Interviewer: The target is the PTS EIIB type-1 domain of the glucose-specific PTS system EIICBA component from Mycoplasma genitalium.

Target sequence: QIEAGMLLRAYGGSENIAELGACITKLRVTVKNPELVNETIIKDLGAAGVMRTTPTFFVAVFGTRAAVYKSAMQDIIQGKVNW

Starting minibinder: SLEGKSPAEIRRLTRRKKKEIRRRVRRLLKIQKAAGKEGDTNSNILRHILRLVAAPDADYDIVAEDMETVREIEAAVAAAAQ

Predicted structure:
């Protein structure tokens, strides 16, 4: 849960998230302002790498923890838990 | 699709797909090394996939998604070569 708050900050905060999803091994994030994204912190938090297929679409390869991170981040965005 | 397949056939398909992933990843890592890109994001992801498919709990769904990732990187590597 602490990692989810740090991830949100690394993506520029909850208000910078336009779309949040996950595959089995990837966290898929579309952001509003890509200049606010800190990929080094995303990798420090456990991503093997960050793929960018468009300027605003970031795909972080976390392995099977991706869904756990997506769910925890979504709970923070919806105001269910503190970050 | 896995519809109608026995657990034994799913295990065989999974093992076959793991072998194909290893073959493709090793080839791509050679290409990246020759291009001076051993430290690049795609090379790091490819090495991570080798570890994922070696894990005892890597089932068909994990391995199928790993194959998708390998194909995305193949396309990116092919595009960079042009």
């Amino acid at each position: 849960q602490i990692e989810a708050g740090m991830l949100l900050r690394a993506y520029g905060g909850s208000e910078n998230i336009a779309e949040l999803g996950a595959c089995i091994t990837k966290l898929r994030v579309t952001v509003k302002n890509p200049e606010l994204v800190n990929e080094t912190i995303i990798k420090d938090l456990g991503a093997a790498g960050v793929m960018r297929t468009t300027p605003t679409f970031f795909v972080a390869v976390f392995g099977t923890r991706a869904a756990v991170y997506k769910s925890a981040m979504q709970d923070i965005i919806q105001g269910k838990v503190n970050w | 699709s896995l519809e109608g397949k026995s657990p034994a056939e799913i295990r065989r398909l999974t093992r076959r797909k793991k072998k194909e992933i290893r073959r493709r990843v090793r080839r791509l890592l050679k290409i990246q090394k020759a291009a001076g890109k051993e430290g690049d994001t795609n090379s790091n992801i490819l090495r991570h996939i080798l570890r994922l498919v070696a894990a005892p709990d890597a089932d068909y769904d994990i391995v199928a998604e790993d194959m998708e990732t390998v194909r995305e990187i193949e396309a990116a590597v092919a595009a960079a070569a042009q």

All structures and binding effects here are computed predictions, not experimental measurements.

Do T41D and I62L together leave the target bound more firmly than the starting design does?

Designer: Yes, far more firmly, by prediction. Binder Asp41 keeps threonine's packing against target Gly49 and adds a salt bridge to target Lys43 and a hydrogen bond to the target's Val50 backbone, despite the like charge of target Glu39 nearby. Binder position 62 trades target Thr64 for Ile24. The polar contacts plausibly help, but neither replacement is isolated. Both carry forward.

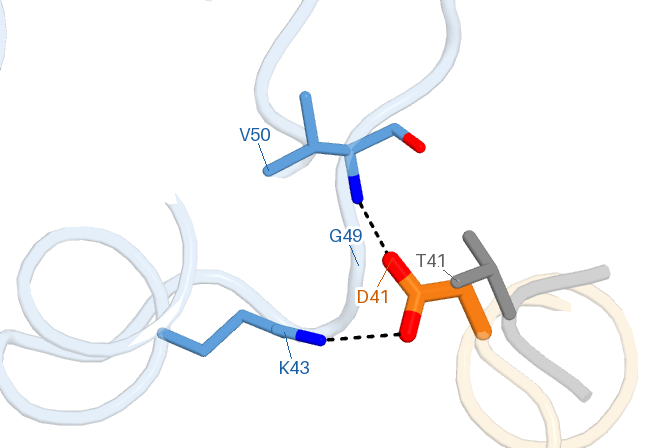
T41D, with the old side chain gray, the new one orange, and target Lys43, Gly49 and Val50 blue. Each close-up shows one of several predicted models, with close polar atoms joined by dashes; a bond that most other predictions lack is treated as absent in the text.

Interviewer: Is T69D likely to gain or lose affinity against the best design so far?

Designer: It is predicted to lose a great deal. Binder Thr69 hydrogen-bonds to target Lys26 and rests against target Met51. Aspartate forms a salt bridge with that lysine but leaves the methionine, so threonine's mixed polar and nonpolar character may fit better.

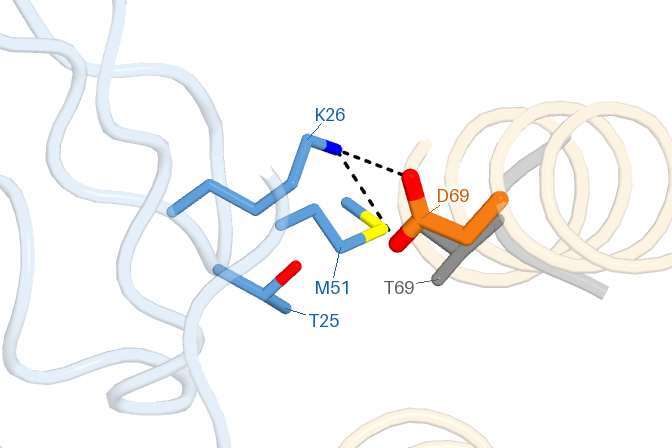
T69D beside target Thr25, Lys26 and Met51.

Interviewer: How would E65V with T69L change the interaction?

Designer: It would weaken it greatly in the model. Binder Glu65 hydrogen-bonds to the target's Ile24–Thr25 loop, and binder Thr69 to target Lys26. Neither new side chain can make such bonds, and no reliable bound arrangement emerges. The blame can't be divided between them.

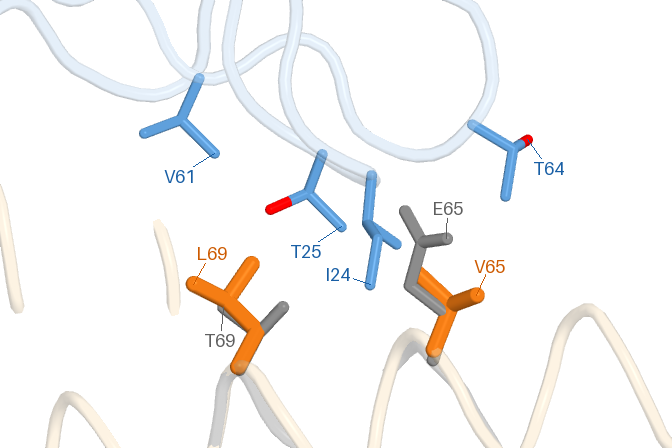
E65V and T69L, with the old binder overlaid on the new pose, near target Ile24, Thr25, Val61 and Thr64.

Interviewer: Does L52H hold the target more firmly than the best design so far?

Designer: No, the predicted hold is much weaker. Binder Leu52, on helix 2, lies against target Thr25 and Gly63, while histidine finds no lasting contact. Binder Glu65 also loses its hydrogen bond to the target's Thr25 backbone. A polar ring seems ill suited here.

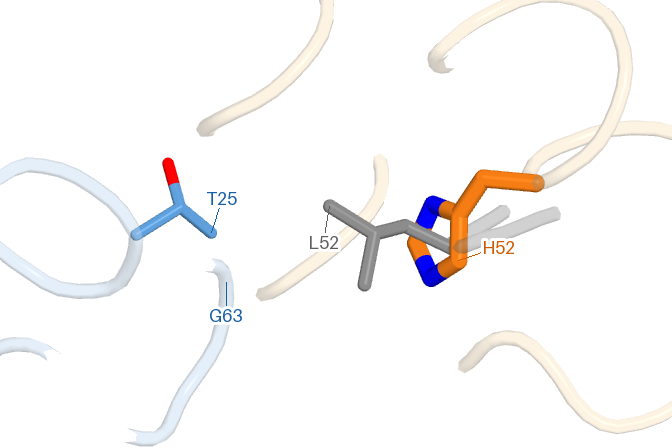
L52H with target Thr25 and Gly63.

Interviewer: Assess whether E65M is likely to gain or lose affinity.

Designer: A large loss is expected, and the binder's placement becomes uncertain. Glutamate nestles against target Cys23 and Ile24, hydrogen-bonding to the target's Ile24 and Thr25 backbone and Thr25 side chain. Methionine has similar reach but no carboxylate, which suggests those bonds anchor helix 3.

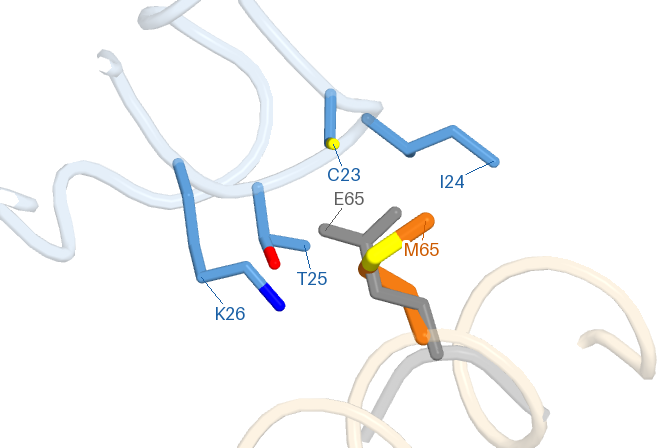
E65M alongside target Cys23, Ile24, Thr25 and Lys26.

Interviewer: What would I45H do to the interaction?

Designer: It would sharply weaken the modelled binding. Binder Ile45 covers a nonpolar strand patch of target Ala48, Gly49, Met51 and Val61. Histidine keeps only Met51, the binder shifts, and its Asp41 loses the salt bridge to target Lys43. The patch probably prefers a closely fitting hydrophobic group.

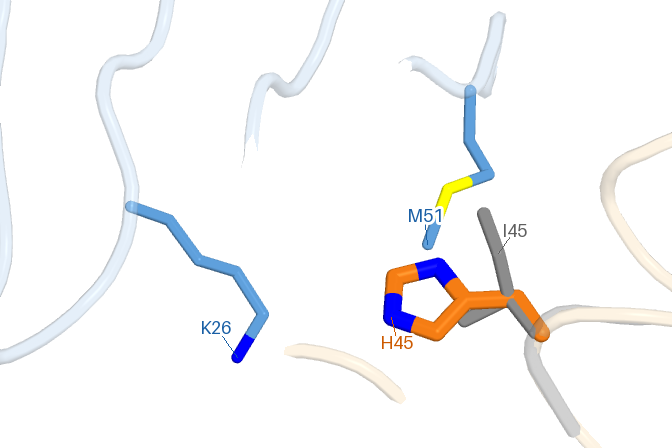
I45H, with the old binder overlaid on the new pose, near target Lys26 and Met51.

Interviewer: I'm curious whether D61P leaves the target bound more firmly.

Designer: Yes, slightly more firmly in the prediction. Aspartate and proline at this helix 3 position both just graze target Ile24, so the contacts don't explain the gain. D61P joins the best design so far.

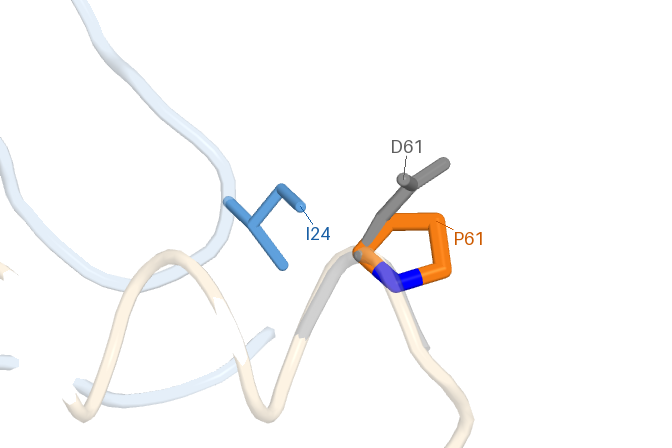
D61P next to target Ile24.

Interviewer: Would N44L be likely to gain or lose affinity?

Designer: It is predicted to lose heavily. Binder Asn44 hardly reaches target Ala48, and the same goes for leucine. Neighbouring binder Ile45 loses its contact with that alanine, while binder Ile73 gains one with target Met51. These small changes don't account for so large a drop.

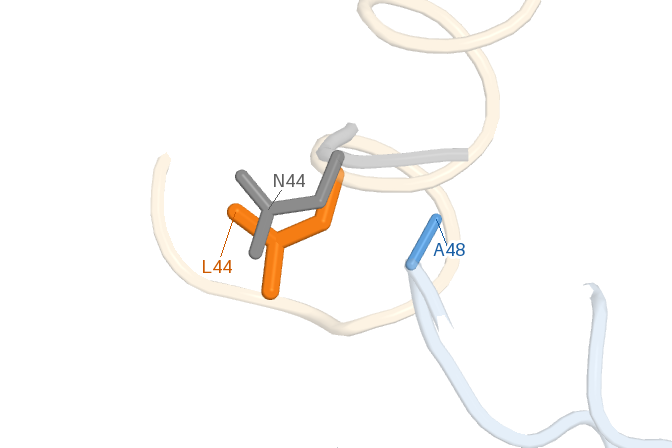
N44L next to target Ala48.

Interviewer: How would L52M change the interaction?

Designer: It would strengthen it, by prediction. In the best design so far, binder Leu52 now only brushes target Thr25, whereas methionine settles against it. A longer, flexible nonpolar chain presumably reaches that loop more easily. L52M carries forward.

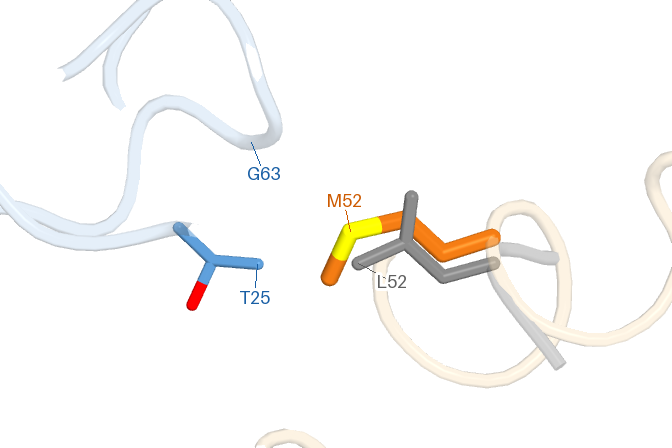
L52M with target Thr25 and Gly63.

Interviewer: Is the target bound more firmly with L62R?

Designer: No, about as firmly in the model. Binder Leu62 skims target Ile24, Thr25 and Thr64, and arginine presses closer to them. However, binder Met52 loses its packing against target Thr25, as does binder Thr69 against target Lys26. The effects may cancel, and leucine stays.

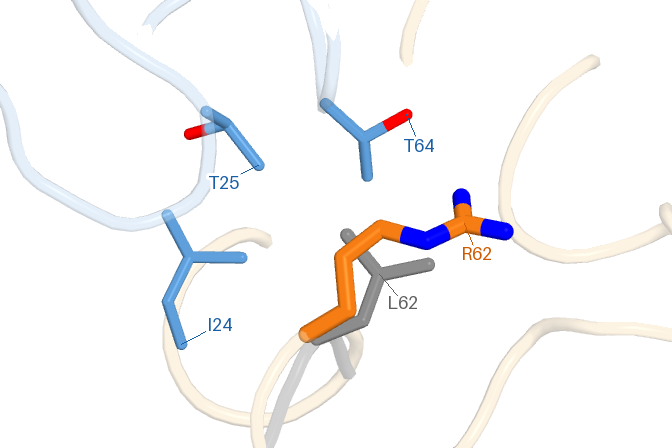
L62R among target Ile24, Thr25 and Thr64.

Interviewer: Assess D41L for a gain or loss of affinity.

Designer: A steep loss is predicted, with no dependable placement on the target. Leucine's side chain can supply neither the salt bridge to target Lys43 nor the hydrogen bond to the target's Val50 backbone. That supports binder Asp41 as a polar anchor.

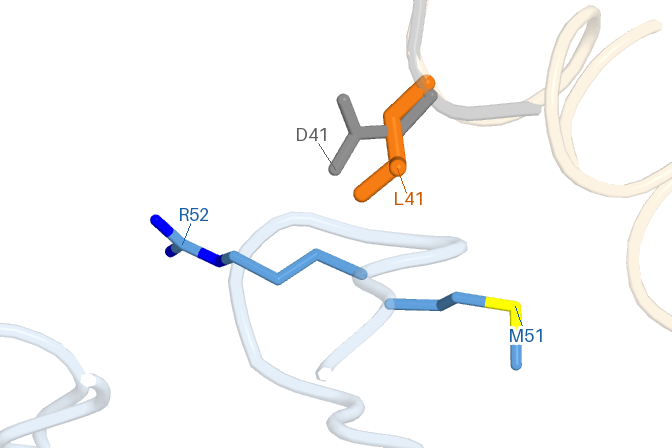
D41L, with the old binder overlaid on the new pose, near target Met51 and Arg52.

Interviewer: How would N44W affect the interaction?

Designer: It would severely weaken predicted binding, leaving the complex poorly defined. Binder Asn44's faint contact with target Ala48 offers little explanation. Since leucine also fares badly, the position may disfavor larger hydrophobic side chains.

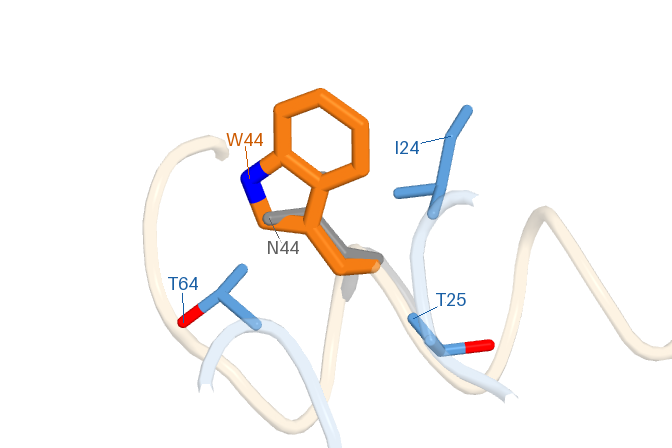
N44W, with the old binder overlaid on the new pose, near target Ile24, Thr25 and Thr64.

Interviewer: Does I45W give a firmer hold than the best design so far?

Designer: No, the computed hold is far weaker. Isoleucine's fit over target Ala48, Gly49, Met51 and Val61 gives way to an arrangement that can't be trusted. Tryptophan is hydrophobic, but probably too bulky for that patch.

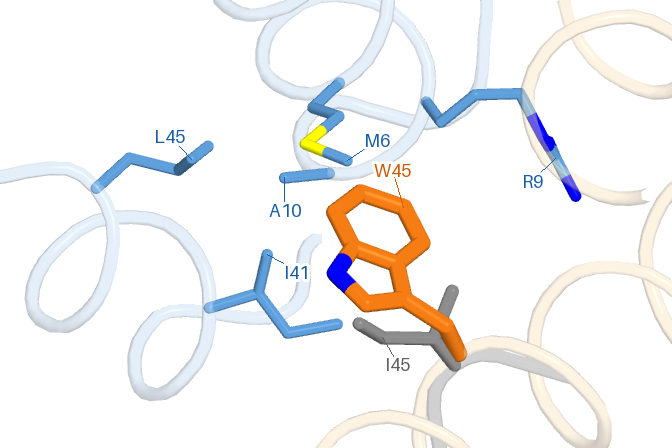
I45W, with the old binder overlaid on the new pose, near target Met6, Arg9, Ala10, Ile41 and Leu45.

Interviewer: Are I45M and M52N together likely to gain or lose affinity?

Designer: They are expected to lose affinity. Binder Met45 covers the same patch as isoleucine, but binder Asn52 has no stable contact to replace methionine's with target Thr25. Binder Thr69 and Glu72 also leave target Met51, although Glu72 gains a salt bridge to target Lys26. Reduced packing may be the cause, but either replacement could be responsible.

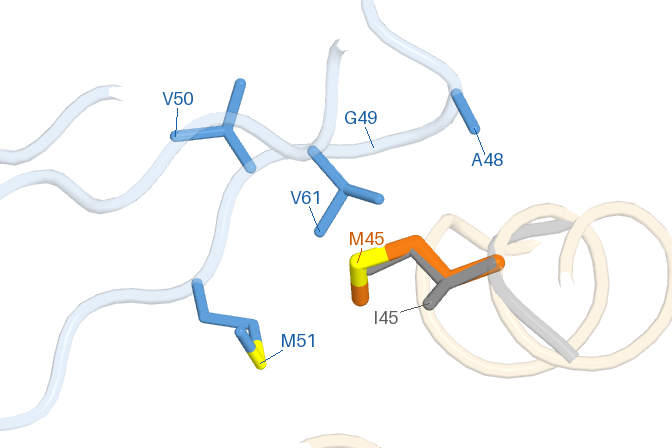
I45M with target Ala48, Gly49, Val50, Met51 and Val61.

Interviewer: How would P61A change the interaction?

Designer: It likely wouldn't change it, according to the model. Alanine, like proline, makes only glancing contact with target Ile24, which fits a peripheral position. Proline stays.

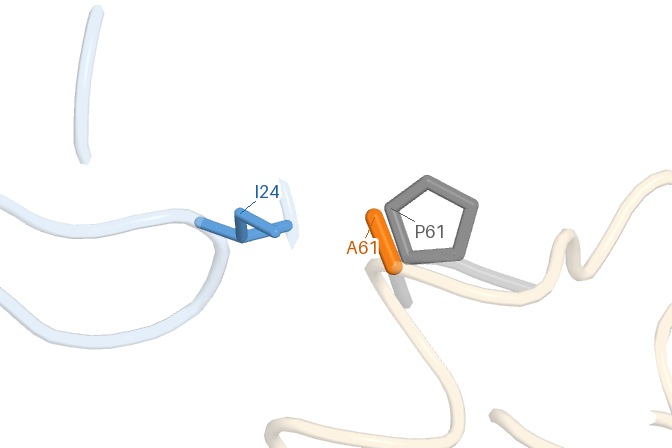
P61A next to target Ile24.

Interviewer: Do I45L and E72D leave the target bound more firmly?

Designer: No, far less firmly by prediction, and with no convincing bound arrangement. Binder Ile45 and Glu72 both lean on target Met51 beforehand. Leucine moves a branch point and aspartate shortens the reach, so shape may matter even when the chemistry is conserved. Their separate effects are unknown.

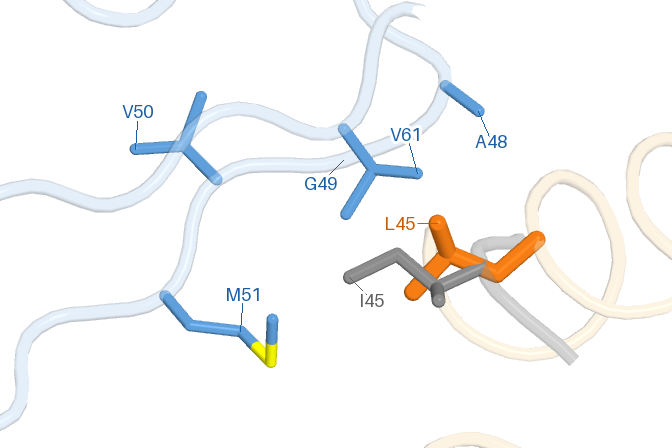
I45L with target Ala48, Gly49, Val50, Met51 and Val61.

Interviewer: Which design ranks best overall?

Designer: The one carrying T41D, L52M, D61P and I62L. It is predicted to bind far better than the start, with a confidently modelled interface.

Its sequence is: SLEGKSPAEIRRLTRRKKKEIRRRVRRLLKIQKAAGKEGDDNSNILRHILRMVAAPDADYPLVAEDMETVREIEAAVAAAAQ

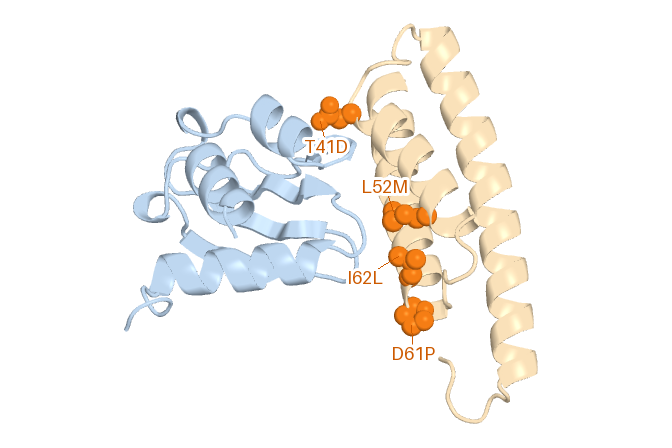
The final complex, with the target pale blue, the binder pale orange, and side chains that differ from the start as orange spheres.

Interviewer: What does this target want from a binder?

Designer: The predictions favor close hydrophobic packing supported by polar anchors. On binder helix 2, that means Asp41 for target Lys43 and the Val50 backbone, and Ile45 for the nonpolar strand patch. Binder His48 rests on target Ala48, though no alternative is compared, and a flexible, nonpolar binder Met52 reaches target Thr25.

On binder helix 3, they favor Glu65 to hydrogen-bond with the target's Ile24–Thr25 loop and Thr69 to span target Lys26 and Met51, with binder Glu72 also against that methionine. Binder positions 61 and 62 are more forgiving.

They disfavor hydrophobic replacements for the binder's acidic anchors, aromatic rings at 45, histidine at 52, larger nonpolar groups at 44, and aspartate at 69, even though it adds a salt bridge.